Interviewer: The target is a DAGKc domain-containing protein from Planococcaceae, perhaps one domain of it, and the binder is an 85-residue minibinder. The target sequence: MEKAMIIINPTSGKEQGTSCIEQLKKQLAHYEVTVCETQKEGDATDFAKEACKQQLDLVVLVGGDGTVHEGINGLAEQTYRPKVGVVPLGTVNDFARALSIPLDVEGAIACIGGPSVEVDIGKLNGRYFTNVVAIGSLPDSVGNVSSEQKSMLGSLAYAWEGTKAAFQHETYSFDIDADGQQFSEESLLVLVALTNSVGGMSTIADQAAVDDGYLHGFVVKSGSVLTIAKLMTKIAAGTFRDDKDVHAFRAHQMTINGPSDIQLNVDGDMMEHLPAHFSILPKHITVYGKRQ
The starting binder: MEEEILKVIKDFDKLLKRTSRVFSKSSEESGLSDEDRELILTINENMSILKKKLKKSKDPGQIEALIAIMRVVIKMVNRVLDEAQ

In silico complex, binder last:
Amino acid sequence: MEKAMIIINPTSGKEQGTSCIEQLKKQLAHYEVTVCETQKEGDATDFAKEACKQQLDLVVLVGGDGTVHEGINGLAEQTYRPKVGVVPLGTVNDFARALSIPLDVEGAIACIGGPSVEVDIGKLNGRYFTNVVAIGSLPDSVGNVSSEQKSMLGSLAYAWEGTKAAFQHETYSFDIDADGQQFSEESLLVLVALTNSVGGMSTIADQAAVDDGYLHGFVVKSGSVLTIAKLMTKIAAGTFRDDKDVHAFRAHQMTINGPSDIQLNVDGDMMEHLPAHFSILPKHITVYGKRQ
Amino acid sequence: MEEEILKVIKDFDKLLKRTSRVFSKSSEESGLSDEDRELILTINENMSILKKKLKKSKDPGQIEALIAIMRVVIKMVNRVLDEAQ
């Protein structure tokens, strides 16, 4: 008999947890199902690690992007990695959107056991990310905004809304090593993105390279407030990559260094500091869903 | 949410009118360089695309992201225009 674990955050924004578990058990009637409820930050990671140790056939992540992020961090680089299902209960649910998973509970559950995708996973300083990392003039107040309430683009926009630092045209010197090629840039903002996990943000990465196994770096070369505003509109409009104010590059590994007090925005949450050591884990996690 | 959509669209329409008035002046009179003028024109073109996407979207997450981006960009451009005057 196949074995599955349901990892659920009982405090997710939709108060449908009990109904969700019952519907999941019905869909997974041929599985021996264990339900694990998170109590604190990090529990989803620990539960996912245990699922790998027990060699379970399926892990279902029930929650928002924070629960997905923690679950993926528990699965990444484990010797045995279960297939993953996602039932999105957050407000934004960027991961589910990137995999064309319906955002209603019934539709999301129906995806489990259907088509699957092998997703690239980014690695950063011993942590993992599924979407994008932003590095630059990000005010401390960004850390007060939950990833479940705003998308990564919304979080960046919020961070820039009222900060004096963005209007002072302050740039930092970044030293970048991309697959052994070293260069330095003066910049307000560096983005490092994955191709296939940014479907809702396909505007950052070239759609022709959906799962190409690369980290895609973007350096905003100018510190002008208007240049940043232009680039924010281009990200949302889908023309960001081809702008003359952006130095775009790609690599399987990269190191970004600069001022040690810069905190990174990783998949919407402020964490880590420079130096940032990136690598890619190509087609690393199998998730029920579809490529966009 | 509909109120937030209408608000940001109204604020962008005001920004377009403001930009038109400012751009009817010479660089010297407006306090904006030719580079700044070109950037603002590009921003307003892209913002018009975002306004269209916002009006058509049924996706709450996309709506929220578009509102957040448009609101911040409007504030950034208005602040630059304020400082030039």
Where do they meet?

Designer: The binder lays two helices on the target. Its helix 2 runs along the target helix from Val225 to Ala237, with Leu39, Ile40 and Ile43 near Leu226 and Asn46 hydrogen-bonded to Thr233. Its helix 3 lies between that helix and the target's Leu153-to-Glu161 stretch. Two salt bridges sit further out: binder Asp59 with target Arg97, and binder Lys75 with target Glu161. A structure prediction model produces both the structures and the binding outcomes discussed here; none of it is measured.

Interviewer: The first round makes two swaps in that parent, p.Leu39Tyr and p.Ala68Trp. What happens?

Designer: Predicted affinity stays about level, so the parent stays. Leu39 rests on the target's Leu226 and Lys230; Tyr39 keeps Leu226, trades Lys230 for Thr227 and hydrogen-bonds to Asp245. Ala68 touches only Gly154, while Trp68 also reaches Ala157 and Tyr158. Elsewhere, binder Ile69 loses Met232 and Val73 loses Ala229, which may offset the new contacts.

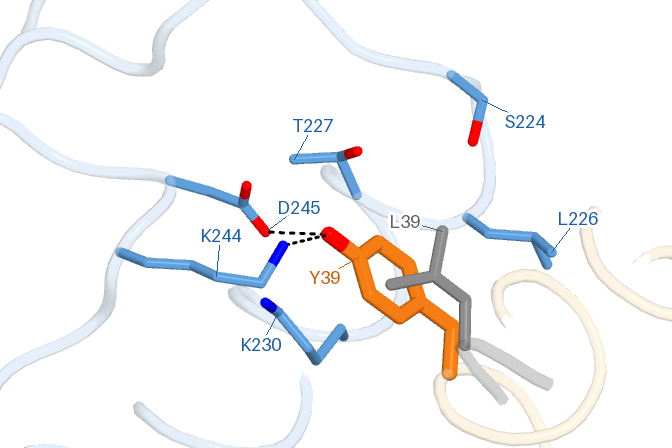
Close-up of p.Leu39Tyr, with the old side chain gray, the new one orange and target residues, including Leu226, Lys230 and Asp245, in blue. In every panel, a dashed line is a polar contact in that particular model; the discussion ignores those that don't recur across predictions.

Interviewer: The next round starts from the same parent: p.Ile43Val, p.Gly61Val and p.Ala68Phe. Where does that land?

Designer: Predicted affinity increases, and this triple becomes the parent. Val43 gives up Ile43's contact with Leu226 but keeps Ala229 and Lys230. Gly61 only grazes Arg97, whereas Val61 sits against the target's Val92. Phe68 extends Ala68's contact with Gly154 to Ala157 and Tyr158. Added nonpolar contact at 61 and 68 may help, but the round doesn't separate the three swaps.

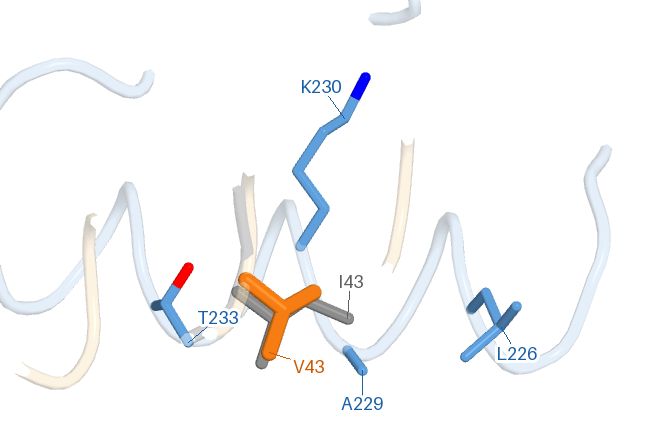
Close-up of p.Ile43Val beside the target's Leu226, Ala229, Lys230 and Thr233.

Interviewer: On that new parent come p.Leu50Phe, p.Leu66Asp and p.Val73Phe. How does the trio fare?

Designer: Predicted affinity decreases sharply, and the parent stands. In the parent, Leu50 lies against the target's Thr233, Ala236 and Ala237, Leu66 against Met201, and Val73 against Ala229, Met232 and Thr233. With the trio, the model settles on no reliable pose, so there are no new contacts to read. Asp66 puts a charge where a nonpolar side chain met Met201, a plausible part of the cost, though nothing here isolates it.

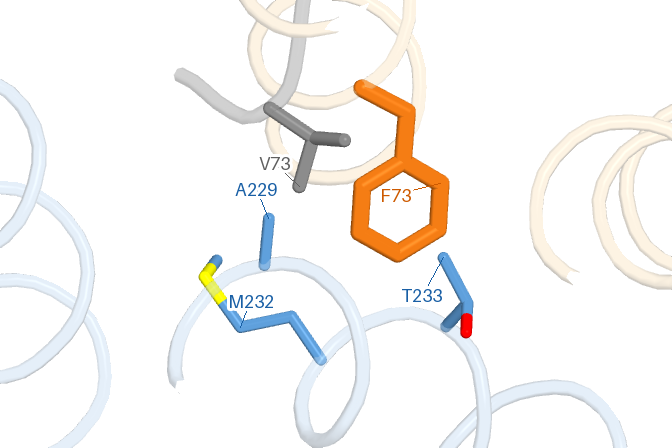
Close-up of p.Val73Phe near the target's Ala229, Met232 and Thr233.

Interviewer: Now p.Val61Arg with p.Met76Tyr, again on the parent. What is the result?

Designer: Predicted affinity decreases, so neither swap is kept. Arg61 still touches Val92. Met76 covers the target's Val225, Ile228 and Ala229; Tyr76 loses Ile228 but its side chain hydrogen-bonds to the backbone of Trp160. Binder Val80 also loses Val225. Arg61 adds positive charge in the region of the target's Arg97, which may count against it, but the two swaps can't be told apart.

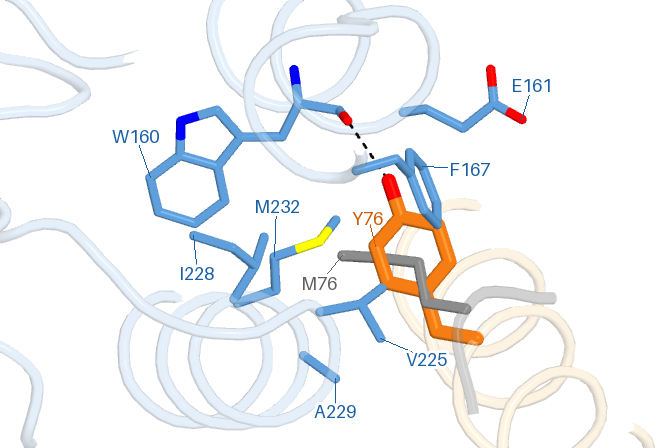
Close-up of p.Met76Tyr among target residues including Trp160, Val225, Ile228 and Ala229.

Interviewer: Three swaps on helix 2 follow: p.Leu39Phe, p.Val43Ala and p.Ile49Leu. Does the parent change?

Designer: No, predicted affinity decreases by a large margin. Phe39 keeps Leu226 and Lys230 and adds Ala229. Ala43, however, drops Val43's hold on Ala229 and Lys230 and merely grazes Thr233. Leu49 grazes Ala237 much as Ile49 does. Around them, Asp36 and Ile40 come away from Leu226, and Met47 from Thr233. Ala43 may simply be too small to hold this stretch together, though the three swaps are tested only as a set.

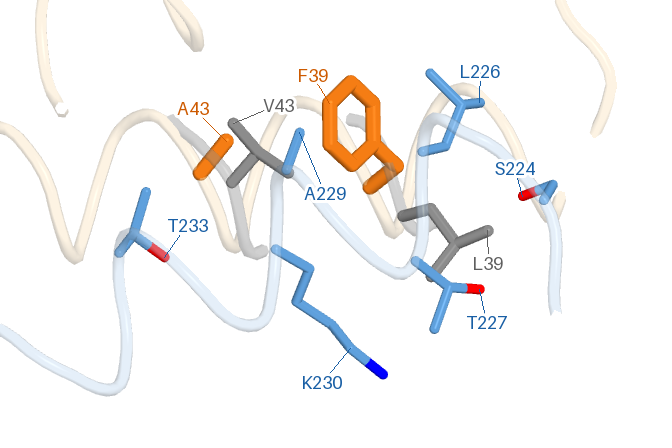
Close-up of p.Leu39Phe and p.Val43Ala near the target's Leu226, Ala229, Lys230 and Thr233.

Interviewer: A single swap on the parent, then: p.Met76Gln. What does it do?

Designer: Predicted affinity increases, and Gln76 joins the parent. With only one swap, the credit is clear, but the contacts don't explain it. Gln76 keeps Val225 and gives up Ile228 and Ala229. Binder Leu66 also loses Met201, Val72 loses Glu161 and Val73 loses Met232. On paper the interface looks thinner, yet the prediction favors it.

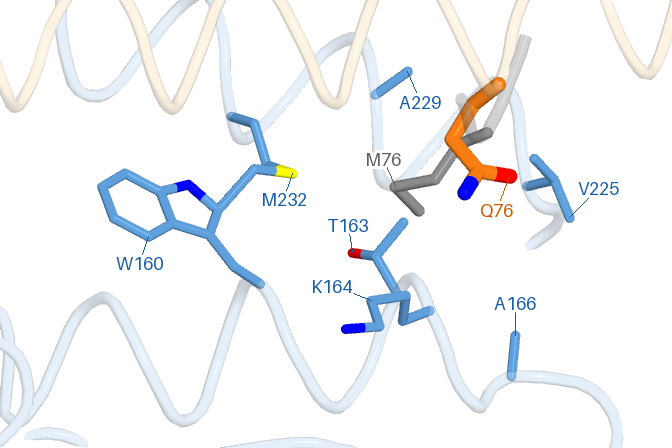
Close-up of p.Met76Gln near the target's Trp160, Val225, Ala229 and Met232.

Interviewer: With Gln76 in place, the next round tries p.Ile40Glu, p.Asn46Phe and p.Arg79Gln. And the outcome?

Designer: A large decrease in predicted affinity; the parent holds. There, Ile40 sits on the target's Leu226, Asn46 hydrogen-bonds to Thr233, and Arg79 only brushes Phe167 and Val225. The altered design has no dependable pose, so its contacts can't be compared. Glu40 would set a charge against nonpolar Leu226, and Phe46 can't replace the side-chain hydrogen bond. Either could contribute.

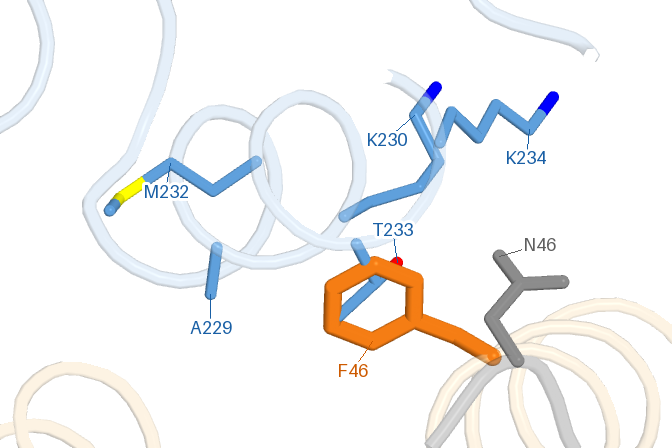
Close-up of p.Asn46Phe, laid onto the earlier design's pose, near the target's Ala229, Lys230, Thr233 and Lys234.

Interviewer: Next are p.Ser27Pro, in a loop, and p.Ala65Ser, on helix 3. What do they bring?

Designer: Predicted affinity decreases, and the parent is unchanged. Residue 27 has no steady target contact before or after. Ala65 grazes Met201, while the Ser65 side chain hydrogen-bonds to the backbone of Gly199. Leu66 regains Met201, but Ile69 loses Met232 and Val73 loses Ala229. One polar contact may not repay those nonpolar losses, and Pro27 may have its own effect.

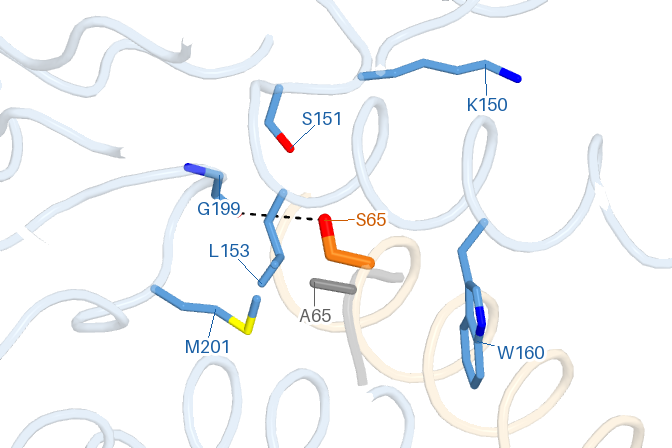
Close-up of p.Ala65Ser near the target's Leu153, Trp160, Gly199 and Met201.

Interviewer: The parent then takes p.Val43Thr, p.Leu50Phe and p.Val61Ala together. How does that go?

Designer: Predicted affinity decreases, so the three are dropped. Thr43 keeps Ala229 and its side chain hydrogen-bonds to the backbone of Lys230. Phe50 touches the same Thr233, Ala236 and Ala237 as Leu50, and Ala61 still reaches Val92. Leu39 gains Thr227, but Met47 loses Thr233 and Lys53 loses its hydrogen bond to the backbone of Ala236. Those losses may matter; which swap causes them is unclear.

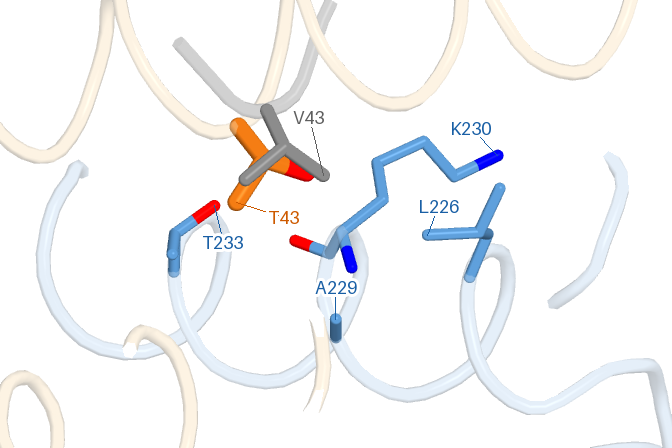
Close-up of p.Val43Thr near the target's Leu226, Ala229, Lys230 and Thr233.

Interviewer: Position 65 returns alone, as p.Ala65Asn. Does it change the parent?

Designer: It doesn't: predicted affinity decreases, and this time one swap is responsible. The Asn65 side chain hydrogen-bonds to the backbone of Gly199. Binder Asn46 gains Lys234, Lys53 a hydrogen bond to the backbone of Ala237, and Val72 gains Glu161. In exchange, Ile69 and Val72 lose Met232, and Val73 loses Ala229. As with Ser65, the lost nonpolar contacts may outweigh the polar gain.

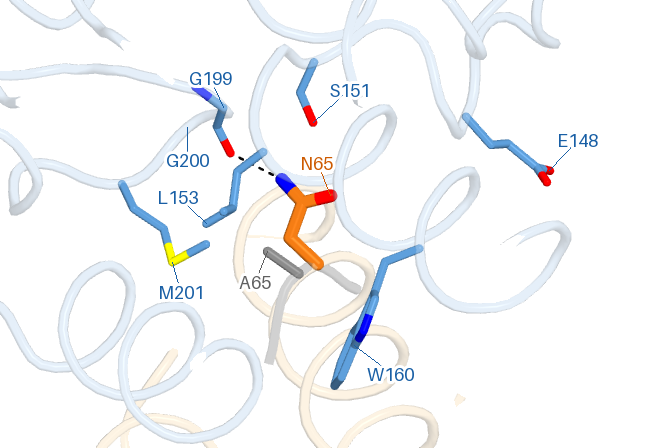
Close-up of p.Ala65Asn near the target's Leu153, Trp160, Gly199 and Met201.

Interviewer: What about p.Val43Tyr paired with p.Lys53Ser?

Designer: Predicted affinity decreases strongly, and the parent remains. Tyr43 looks well connected: it touches Leu226, Ala229 and Lys230, and its side chain hydrogen-bonds to the backbone of Leu226. Ser53, by contrast, makes no steady contact, so Lys53's hydrogen bond to the backbone of Ala236 is gone. Serine's shorter side chain may be part of the problem, but the pair isn't split.

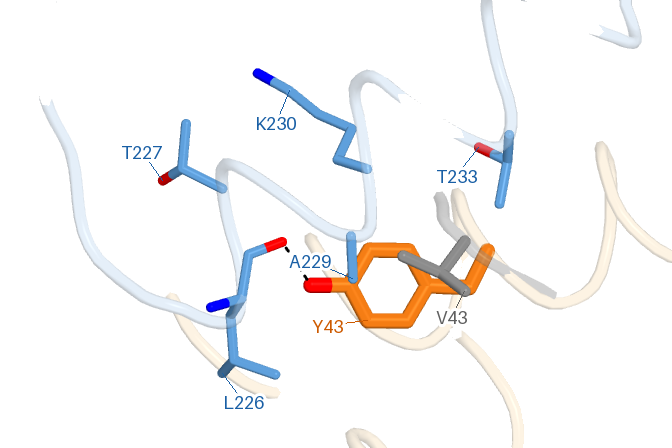
Close-up of p.Val43Tyr near the target's Leu226, Thr227, Ala229 and Lys230.

Interviewer: The following round combines p.Thr42Asp, p.Glu64Gly and p.Val77Trp. Where does it end up?

Designer: Far lower in predicted affinity, leaving the parent as it is. Asp42 keeps Thr42's contact with Lys230 and forms a salt bridge with Lys234, but it also sits close to the target's Asp243, and that like charge may offset the gain. Glu64 and Val77 only graze Met152 and Leu226; Gly64 and Trp77 make no steady contact. Val73 loses Ala229 too. The contacts don't fully account for so large a drop.

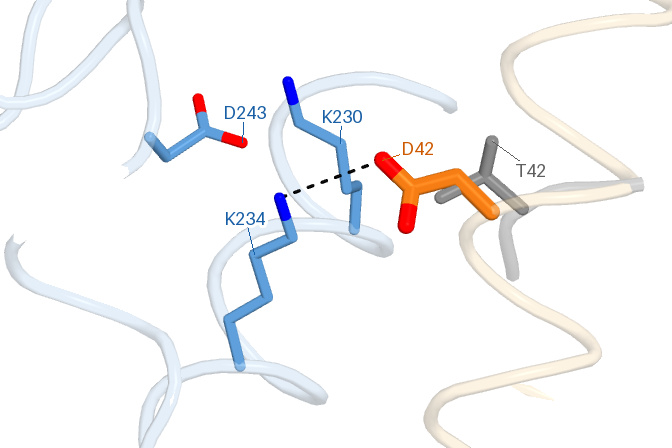
Close-up of p.Thr42Asp near the target's Lys230, Lys234 and Asp243.

Interviewer: Two conservative swaps next, p.Ile49Val and p.Phe68Tyr. Any movement?

Designer: Hardly any: predicted affinity is about the same, and the parent stays. Val49 loses Ile49's contact with Ala237. Phe68 rests on Trp160 and Tyr68 on Ala157 instead. Tyrosine keeps the aromatic ring, which may be why position 68 tolerates it.

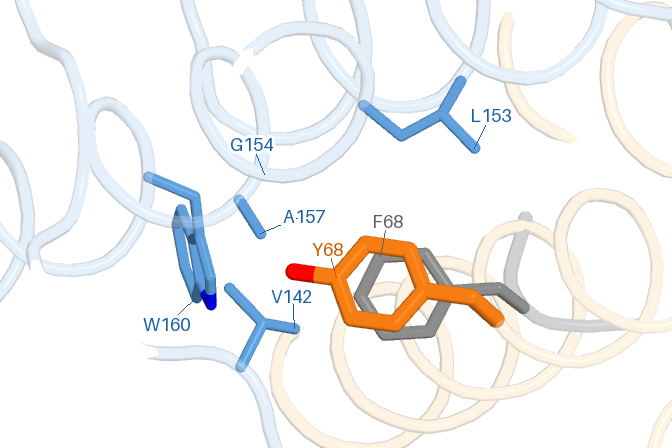
Close-up of p.Phe68Tyr near the target's Leu153, Gly154, Ala157 and Trp160.

Interviewer: And p.Val61Gln with p.Val73His?

Designer: Predicted affinity decreases greatly, and the parent is kept. Val61 touches Val92, and Val73 touches Ala229 and Thr233. With both replaced, no trustworthy pose emerges. Each swap puts a polar side chain where a nonpolar one meets the target, which may be the trouble, but their shares are unknown.

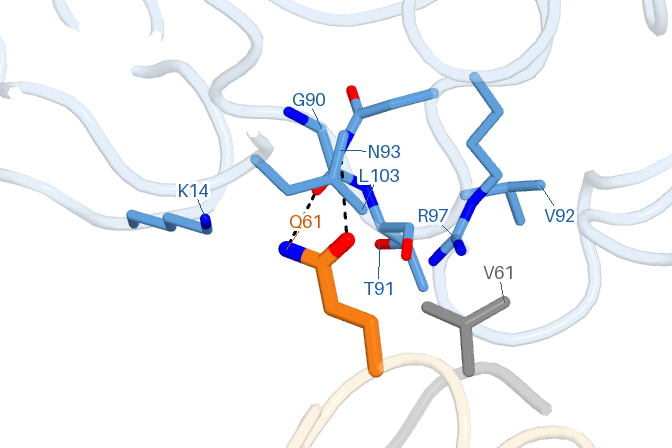
Close-up of p.Val61Gln near the target's Thr91, Val92 and Arg97.

Interviewer: Then p.Ala65Asn comes back, now alongside p.Leu50Ala. What does the pair do?

Designer: Predicted affinity increases, and the pair enters the parent. Ala50 only grazes Ala236, where Leu50 covers Thr233, Ala236 and Ala237. Asn65 now hydrogen-bonds to Gln149 as well as to the backbone of Gly199, and touches Leu153 and Met201. Leu66 and Ile69 gain Ala236, Asn46 gains Ala237, and Val61 loses Val92. The smaller Ala50 may let its neighbors in closer. Asn65 alone lowers the prediction, so the gain depends on Ala50 being there; Ala50 alone is untested.

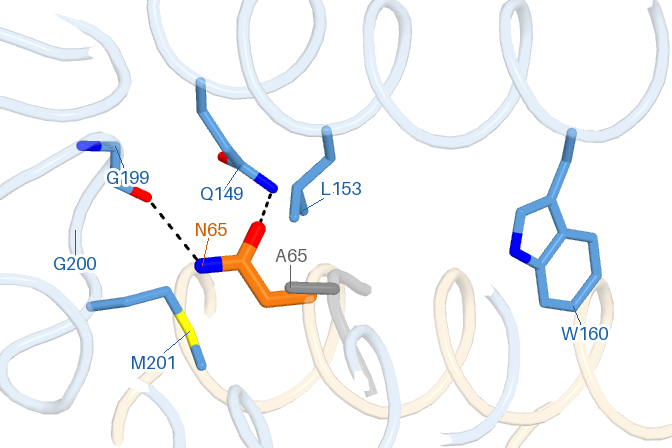
Close-up of p.Ala65Asn, in the round with p.Leu50Ala, near the target's Gln149, Leu153, Gly199 and Met201.

Interviewer: So which design finishes on top?

Designer: This one, carrying Val43, Ala50, Val61, Asn65, Phe68 and Gln76. Its predicted affinity is far higher than the starting design's, and its modelled interface is confident. The final sequence: MEEEILKVIKDFDKLLKRTSRVFSKSSEESGLSDEDRELILTVNENMSIAKKKLKKSKDPVQIENLIFIMRVVIKQVNRVLDEAQ

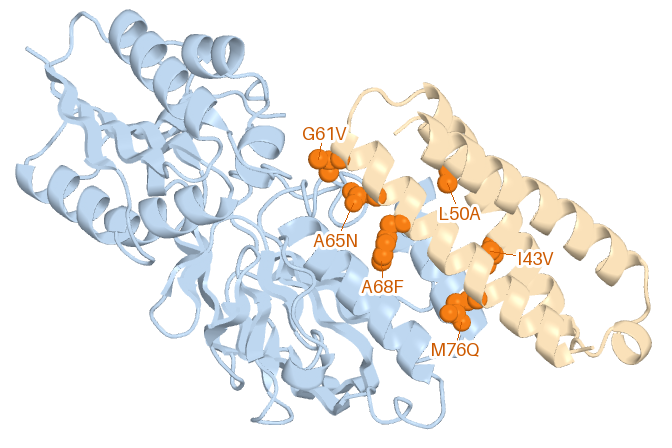
The whole final complex, with the target pale blue, the binder pale orange and the side chains that differ from the start shown as orange spheres.

Interviewer: What does this target want from a binder?

Designer: The predictions favor a nonpolar core with a few well-placed polar contacts. On helix 2, Leu39, Ile40 and Val43 serve the target's Leu226, Ala229 and Lys230. Position 43 seems to suit a mid-sized aliphatic: alanine, threonine and tyrosine all appear in losing sets, though never alone. Asn46 and Lys53 are worth keeping for their hydrogen bonds to Thr233 and the backbone of Ala236.

On helix 3, position 68 accepts an aromatic, Phe or Tyr, by Leu153 and Ala157. Val73 is best left alone, since the sets with Phe or His there lose their pose. Gln76 is the clearest single gain. Asn65 pays only with Ala50 beside it, so those two positions should be designed together.

Avoid acidic residues at 40 and 66, where the nonpolar originals meet the target, and be wary of Arg or Gln at 61; that advice rests on combined swaps. Asp59 and Lys75 pair with Arg97 and Glu161, and keeping them is sensible, though no round tests them. A new hydrogen bond is no guarantee either: several rounds add one and still fall in predicted affinity.